# Nanobody substitutions against an ABC transporter domain-containing protein

Target, an ABC transporter domain-containing protein from Arthropoda: MDGYINLAVAVRQLYLSYGLGNSKVEILRGLNLCVETGFMYAILGPSGCGKTTLLRCIVGSLNAQKGLISVFGQRPGQRKSVIPGSGVGYMPQELALYEDLSIEENLNFYGCLHNIKNSELKSRIQYLIEFLNLPTGKRLAGQLSGGEKRRVSFAITILHQPPLIILDEPTVGMDPLLRESIWNHLQEMCVKGKVTMIITTHHVEEAIKANKASKGLA

Starting nanobody, numbered sequentially along its chain: QVKLQQSGGGLVQPGGSLRLSCAASESISGNYIMGWYRQAPGNQRELVATIYSDGYEYYADSVKGRFTISRDNAKNTVYLQMNNLEPGDTAVYYCNLTDERGGRIAYEYWGQGTQVTVSS

This is the structural model for those sequences.
Amino acid sequence: MDGYINLAVAVRQLYLSYGLGNSKVEILRGLNLCVETGFMYAILGPSGCGKTTLLRCIVGSLNAQKGLISVFGQRPGQRKSVIPGSGVGYMPQELALYEDLSIEENLNFYGCLHNIKNSELKSRIQYLIEFLNLPTGKRLAGQLSGGEKRRVSFAITILHQPPLIILDEPTVGMDPLLRESIWNHLQEMCVKGKVTMIITTHHVEEAIKANKASKGLA
Amino acid sequence: QVKLQQSGGGLVQPGGSLRLSCAASESISGNYIMGWYRQAPGNQRELVATIYSDGYEYYADSVKGRFTISRDNAKNTVYLQMNNLEPGDTAVYYCNLTDERGGRIAYEYWGQGTQVTVSS
Repeated sequence: MDGYINLAVAVRQLYLSYGLGNSKVEILRGLNLCVETGFMYAILGPSGCGKTTLLRCIVGSLNAQKGLISVFGQRPGQRKSVIPGSGVGYMPQELALYEDLSIEENLNFYGCLHNIKNSELKSRIQYLIEFLNLPTGKRLAGQLSGGEKRRVSFAITILHQPPLIILDEPTVGMDPLLRESIWNHLQEMCVKGKVTMIITTHHVEEAIKANKASKGLA
Repeated sequence: QVKLQQSGGGLVQPGGSLRLSCAASESISGNYIMGWYRQAPGNQRELVATIYSDGYEYYADSVKGRFTISRDNAKNTVYLQMNNLEPGDTAVYYCNLTDERGGRIAYEYWGQGTQVTVSS
């Protein structure tokens, strides 16, 4: 019991259910999770096992009914918290792009929200477009395929280089080579950038690349 | 290294009260979570109550209305006031501190444990 543990995320006895009475569905049933700072933590499991619900609780977009959540020693959504906000990059399963703006315009908008200097932002955007094999930055987001929209969403998530990155099945709909490239980039961010990551996947081969993994949630 | 020093446990009759204290050996940041867990023999350690630096409090259902968590930031101390104690509250109580450092890390510390025994 002596000493300390370096934590980015702690989840203790977390409960959440939907519905009332006989239609009540328990999604999280006393879940425990600890993610050490600088680790890539993978959650392996099938669709519908509560992975997305857990991620939403951690980022503060969904309130758990019972239990404790700590993100860098703070309650998600507490006053003056950077969670949600600049302290986290969250890539949800549902895409949230401005469809009447171009790829470049979407990235520029989020870069400005995070106060990235214009010259740095332009360089960062060009790098991400090339890295993710996106079409021309002038293409409207509404004209993109589902896989292309996911790659733009991933770019938005990592654009501001947050200390915590939370990715809900980030490589779905991507070809195997791009998936491998993305995972290698994520591993490099952990090692060199000391970025903490929580990633959900249903691919065992991707979960093996993480520093730690858990199978199933409930 | 931060040490959490606990005090205030002991033997009490059902319906009685105890106040647990947990003092940190060093100052803590402005962002933290302090809390109490308990463990009865043969059971897993369970969350009892927590207090966040923003003042938000959480209580387990089994103690809600009977236990009150509070803090004294000047003394780096958290308290657990336990009223109307029941034999089922018998356990070793552990203090926990999660102390934010630098926006990218939090350090978690545990106290040494304090025995609480409720018996007639």

Every structure here, and every gain or loss in binding, is a computed estimate rather than a measurement.

## CDR3 and CDR2 against the target's loops and strands

The first candidate changes R to Y at position 104 of the starting design, which serves as the template. This CDR3 arginine lies against target P163 and hydrogen-bonds to the backbone of G193 and K194. With tyrosine in place, the target is predicted to be engaged far worse than by the template. No reliable pose emerges, perhaps because a rigid ring cannot reproduce arginine's flexible reach to the backbone.

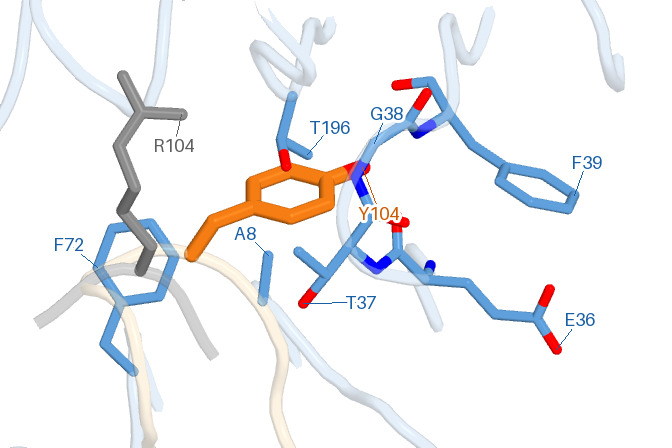
R to Y at position 104, overlaid on the template's pose near target T37, F39 and F72, with the old side chain gray, the new one orange and target residues blue. These views use one predicted model apiece and draw its polar contacts as dashes; the discussion ignores those that don't recur across predictions.

Also in CDR3, E100 rests against target F72. Changing E to R at position 100 greatly weakens predicted binding and leaves the binder's placement uncertain. The substitution lengthens the side chain and reverses its charge, but the contact with F72 does not reveal which matters.

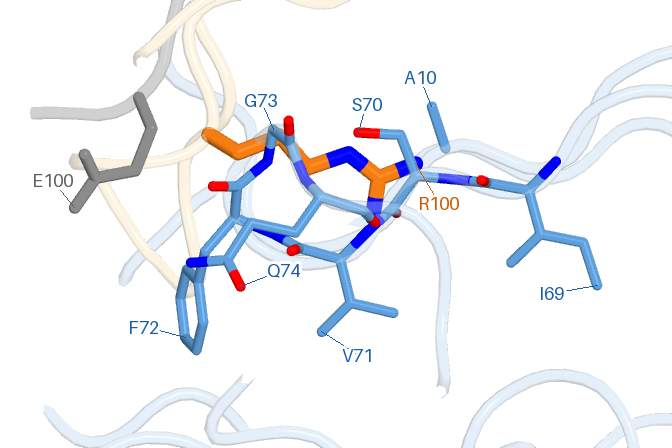
E to R at position 100, overlaid on the template's pose near target F72, G73 and Q74.

In CDR2, Y52 hydrogen-bonds to the backbone of target I69 and leans on R75. Where Y becomes W at position 52, predicted affinity falls steeply, and the model finds no convincing complex. Tryptophan can donate a hydrogen bond, but probably not from the point that tyrosine's hydroxyl reaches.

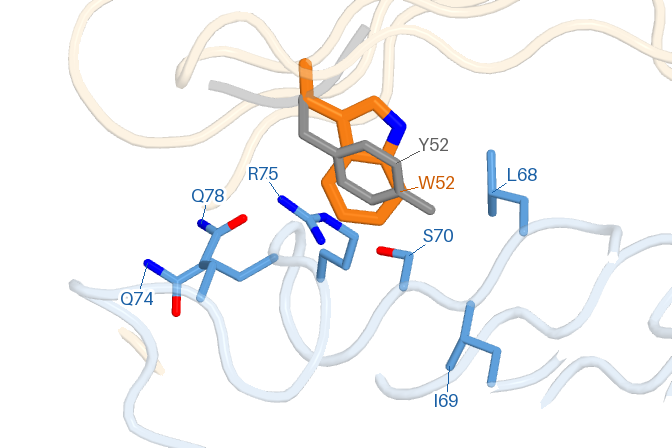
Y to W at position 52, beside target I69, Q74 and R75.

The next candidate changes A to W at position 106. This CDR3 alanine pairs its backbone with target L7, a strand residue, and touches F72. With tryptophan in place, modelled engagement is much poorer than the template's, with no dependable pose. Backbone pairing holds the chains close together, so the space here probably suits a methyl group and not a double ring.

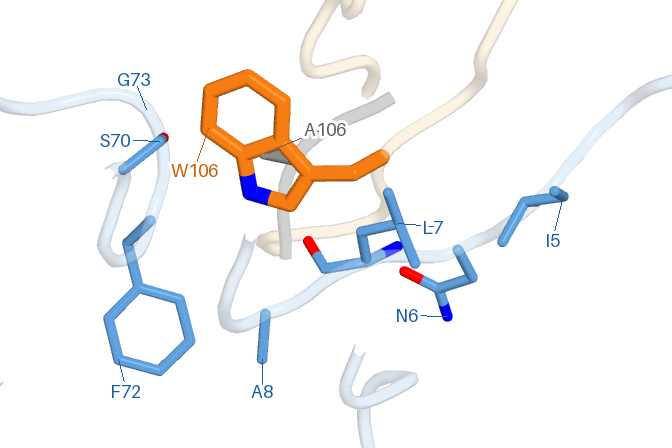
A to W at position 106, beside target N6, L7 and F72.

Changing Y to F at position 52 keeps the ring beside target R75 and removes only the hydroxyl. This substitution sharply weakens predicted binding, and the pose is unresolved. So small a difference points to the hydrogen bond with the I69 backbone as an important anchor.

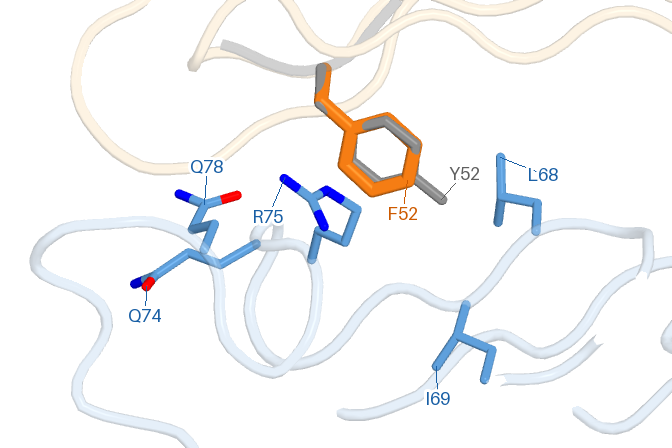
Y to F at position 52, overlaid on the template's pose near target I69 and R75.

Changing Y to L at position 52 sets a branched aliphatic group at the same site by target I69 and R75. Here predicted affinity drops a long way, and the binder cannot be placed with confidence. Leucine is hydrophobic, but it too lacks the hydroxyl that seems to be needed.

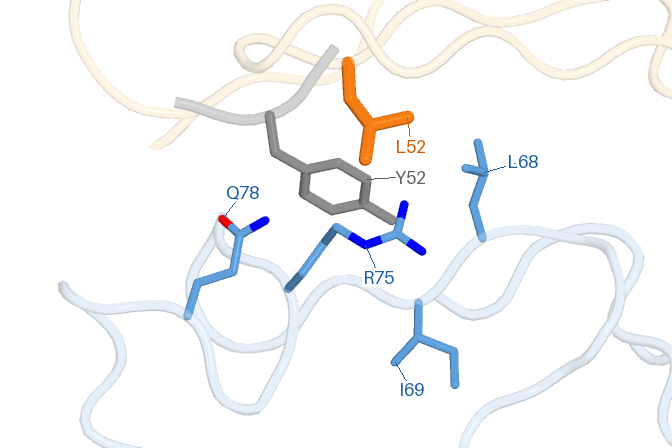
Y to L at position 52, beside target L68, I69 and R75.

## Around target L7, S70 and P163

In CDR3, T98 only grazes target S70 and G73. With T changed to V at position 98, the target is predicted to be engaged better than by the template. V98 settles against target L7, and binder E100 gains a contact with G73. Valine has nearly the shape of threonine, with a methyl in place of the hydroxyl, so it plausibly gives the leucine a nonpolar neighbour without demanding more room. This candidate becomes the template.

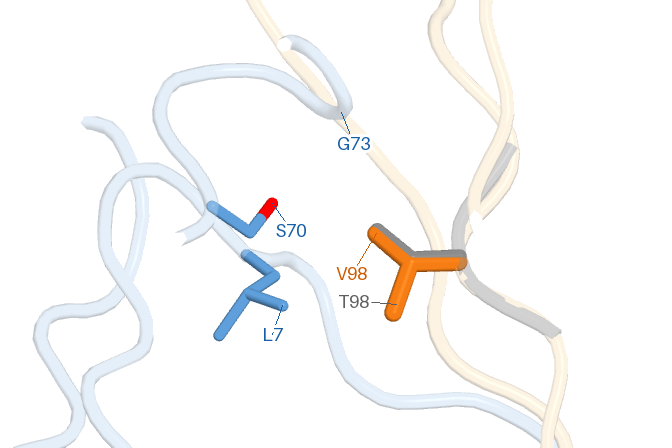
T to V at position 98, beside target L7, S70 and G73.

The next candidate changes R to Y at position 104 in the V98 template, where the arginine's contact is with target P163. The substitution severely weakens modelled binding and yields no trustworthy pose. The arginine shows no backbone hydrogen bonds in this template, so its length, flexibility or charge may count as well.

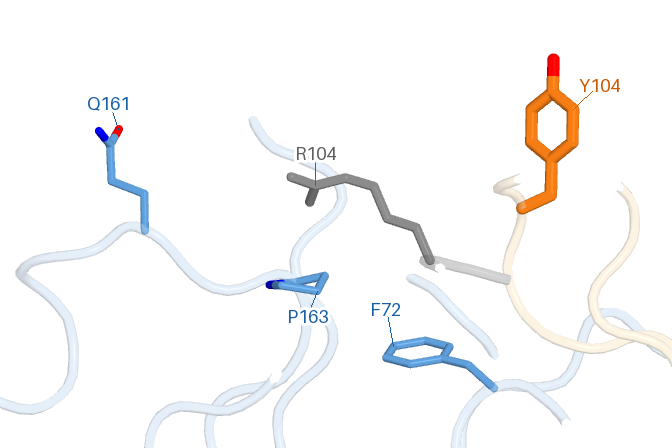
R to Y at position 104, overlaid on the template's pose near target F72, Q161 and P163.

In CDR1, I33 sits against target S70 and G73. Where I becomes L at position 33, predicted affinity slips. L33 keeps both contacts and also reaches target L68. Elsewhere, binder Y32 forms a backbone hydrogen bond with G73, binder Y37 meets R12 and binder Y52 meets L68, while binder L47 loses G67 and binder E100 loses G73. These contacts do not explain the decline, and the template keeps isoleucine.

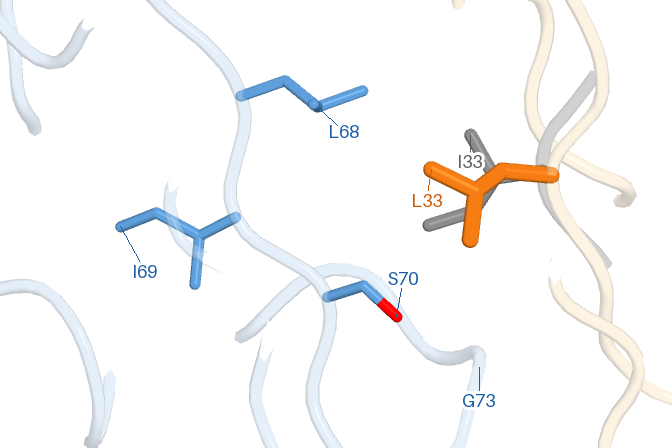
I to L at position 33, beside target L68, S70 and G73.

## CDR2 beside target R75

Changing Y to M at position 52 offers a flexible chain where the tyrosine meets target I69 and R75. With methionine in place, computed engagement is far below the template's, and no credible pose results. Tryptophan, phenylalanine, leucine and methionine differ in size and shape, yet none supplies a hydroxyl, which is the likeliest common cause.

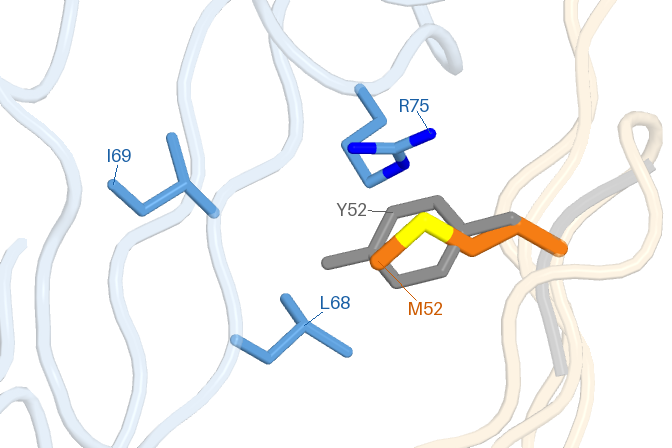
Y to M at position 52, overlaid on the template's pose near target L68, I69 and R75.

Nearby, binder Y56 also lies against target R75. Changing Y to Q at position 56 weakens predicted binding by a wide margin, leaving the complex poorly defined. An aromatic face can cradle arginine and attract its positive charge, which a small amide probably does less well.

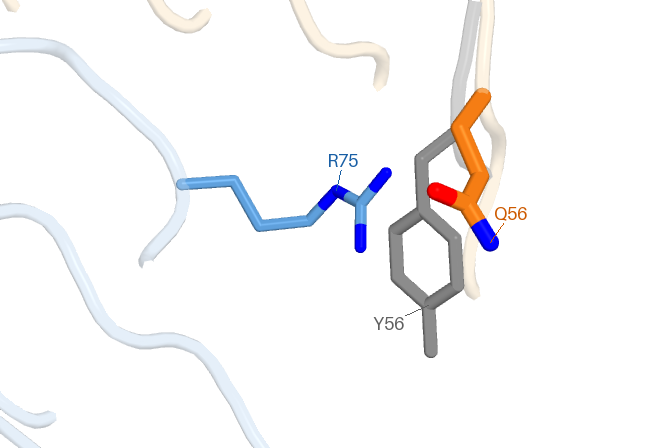
Y to Q at position 56, overlaid on the template's pose near target R75.

## CDR3 and CDR2 around target Y4, F72 and Q78

In CDR3, Y107 contacts target Y4 and N6. Where Y becomes R at position 107, predicted affinity climbs. R107 stays against Y4 but gives up N6. Binder Y37, in the framework, gains a contact with target R12, and binder E100 trades its contact with G73 for a hydrogen bond to Q74. Arginine may interact favorably with the ring of Y4, although the benefit could also come from these adjustments elsewhere. The new template carries V98 and R107.

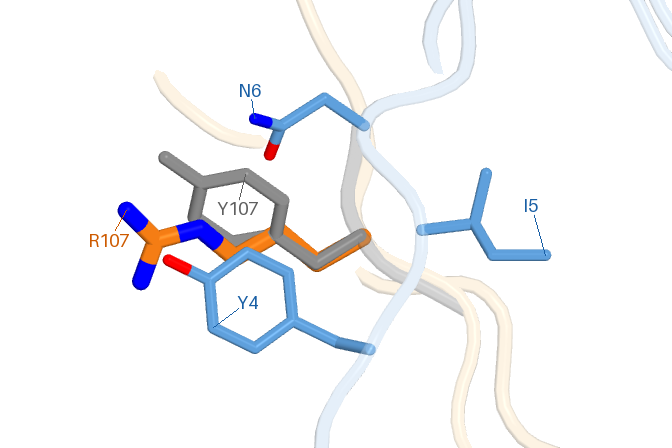
Y to R at position 107, beside target Y4, I5 and N6.

In this template, R104 touches target P163 and hydrogen-bonds to the G193 backbone. With R changed to Y at position 104, predicted engagement is far weaker. The binder shifts, and Y104 lies against target Q74 instead. Binder N31 loses its hydrogen bond to target Q78, binder D54 loses a contact with the same residue, and binder L47 loses G67. The arginine therefore appears to help position the whole nanobody.

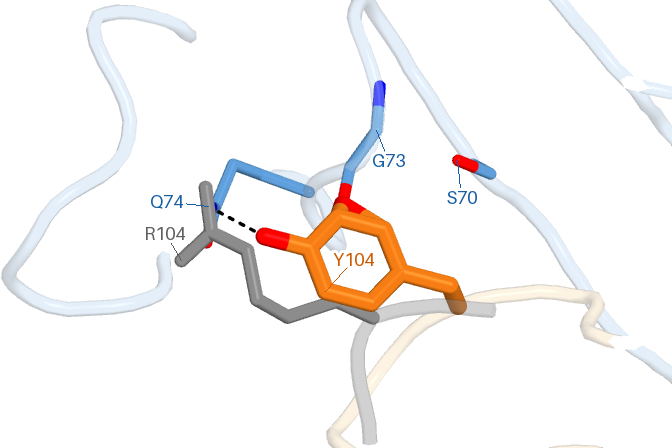
R to Y at position 104, with the old binder overlaid on the new pose near target S70, G73 and Q74.

In CDR2, D54 forms a salt bridge with target R75 and touches Q78. Changing D to L at position 54 greatly weakens predicted binding, and the model settles on no firm pose. The likely cost is that R75 loses its charged partner and receives a nonpolar one.

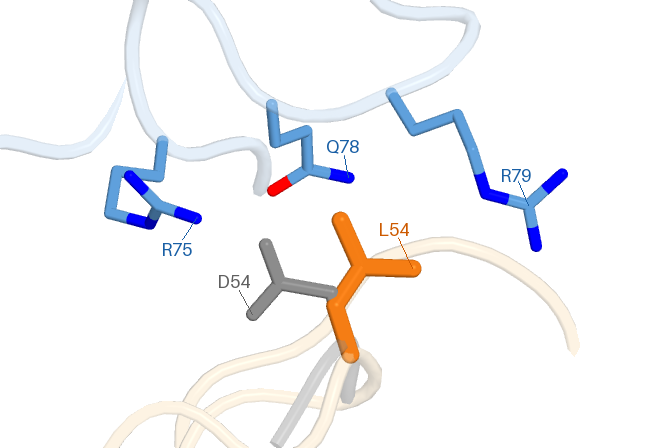
D to L at position 54, overlaid on the template's pose near target R75, Q78 and R79.

Changing A to G at position 106 removes the methyl group from the residue that pairs with target L7 and touches F72. In this candidate, computed affinity falls sharply. The backbone hydrogen bond survives, but the F72 contact disappears, as do those of binder Q1 with target Y4 and binder V98 with target L7. The methyl probably fills a small space, and glycine may also loosen the loop.

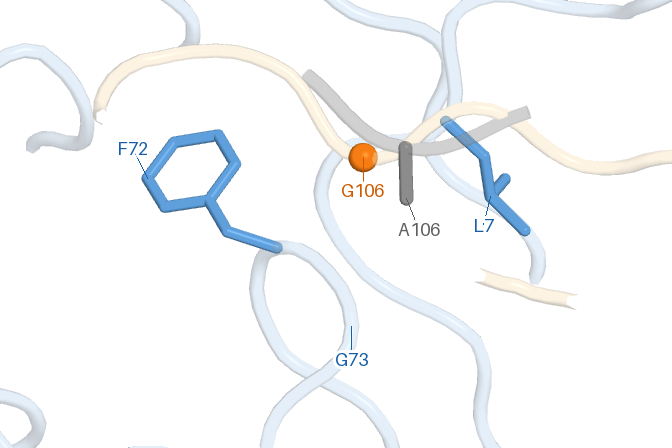
A to G at position 106, beside target L7, F72 and G73.

Changing A to I at position 106 brings a branched side chain to the same site by target L7 and F72. With isoleucine in place, the target is expected to be engaged far worse than by the template, and the pose is uncertain. Together with tryptophan and glycine, this suggests a space closely matched to alanine.

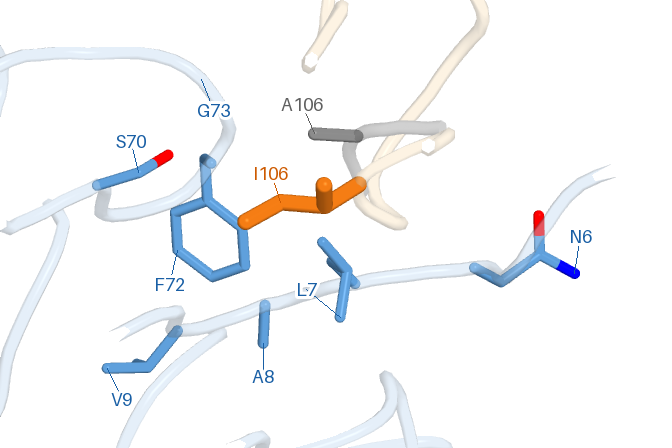
A to I at position 106, overlaid on the template's pose near target L7, A8 and F72.

## The complex as a whole

The best design carries T to V at position 98 and Y to R at position 107. Its predicted binding is far better than that of the starting design, although the modelled interface is only moderately certain.

Final sequence: QVKLQQSGGGLVQPGGSLRLSCAASESISGNYIMGWYRQAPGNQRELVATIYSDGYEYYADSVKGRFTISRDNAKNTVYLQMNNLEPGDTAVYYCNLVDERGGRIAREYWGQGTQVTVSS

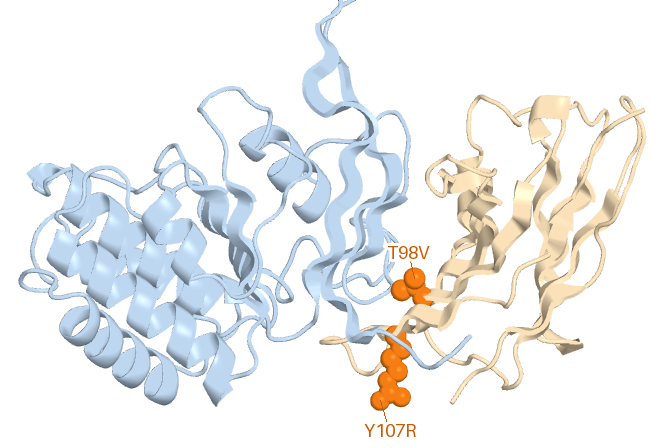
The whole final complex, with the target pale blue, the binder pale orange and the side chains that differ from the start as orange spheres.

The predictions favor a CDR3 that pairs with the target's strand through the backbones of A106 and E108. They favor alanine at binder position 106 beside target F72, a compact nonpolar valine at 98 against target L7, and arginine at 107 against target Y4. Arginine at 104 suits the patch around target P163 and G193, and glutamate at 100 is preferred to arginine. In CDR2, they favor tyrosine at 52 for the target I69 backbone, with an acid at 54 and an aromatic ring at 56 for target R75. In CDR1, isoleucine at 33 is preferred to leucine.

Further modelled contacts, including the salt bridges from binder E108 to target R12 and from binder D61 to target K66, remain untested by substitution. The changes predicted to be most costly include removing the hydroxyl at 52, stripping R75 of its acidic or aromatic partner, placing tyrosine at 104, and enlarging or deleting the methyl group at 106.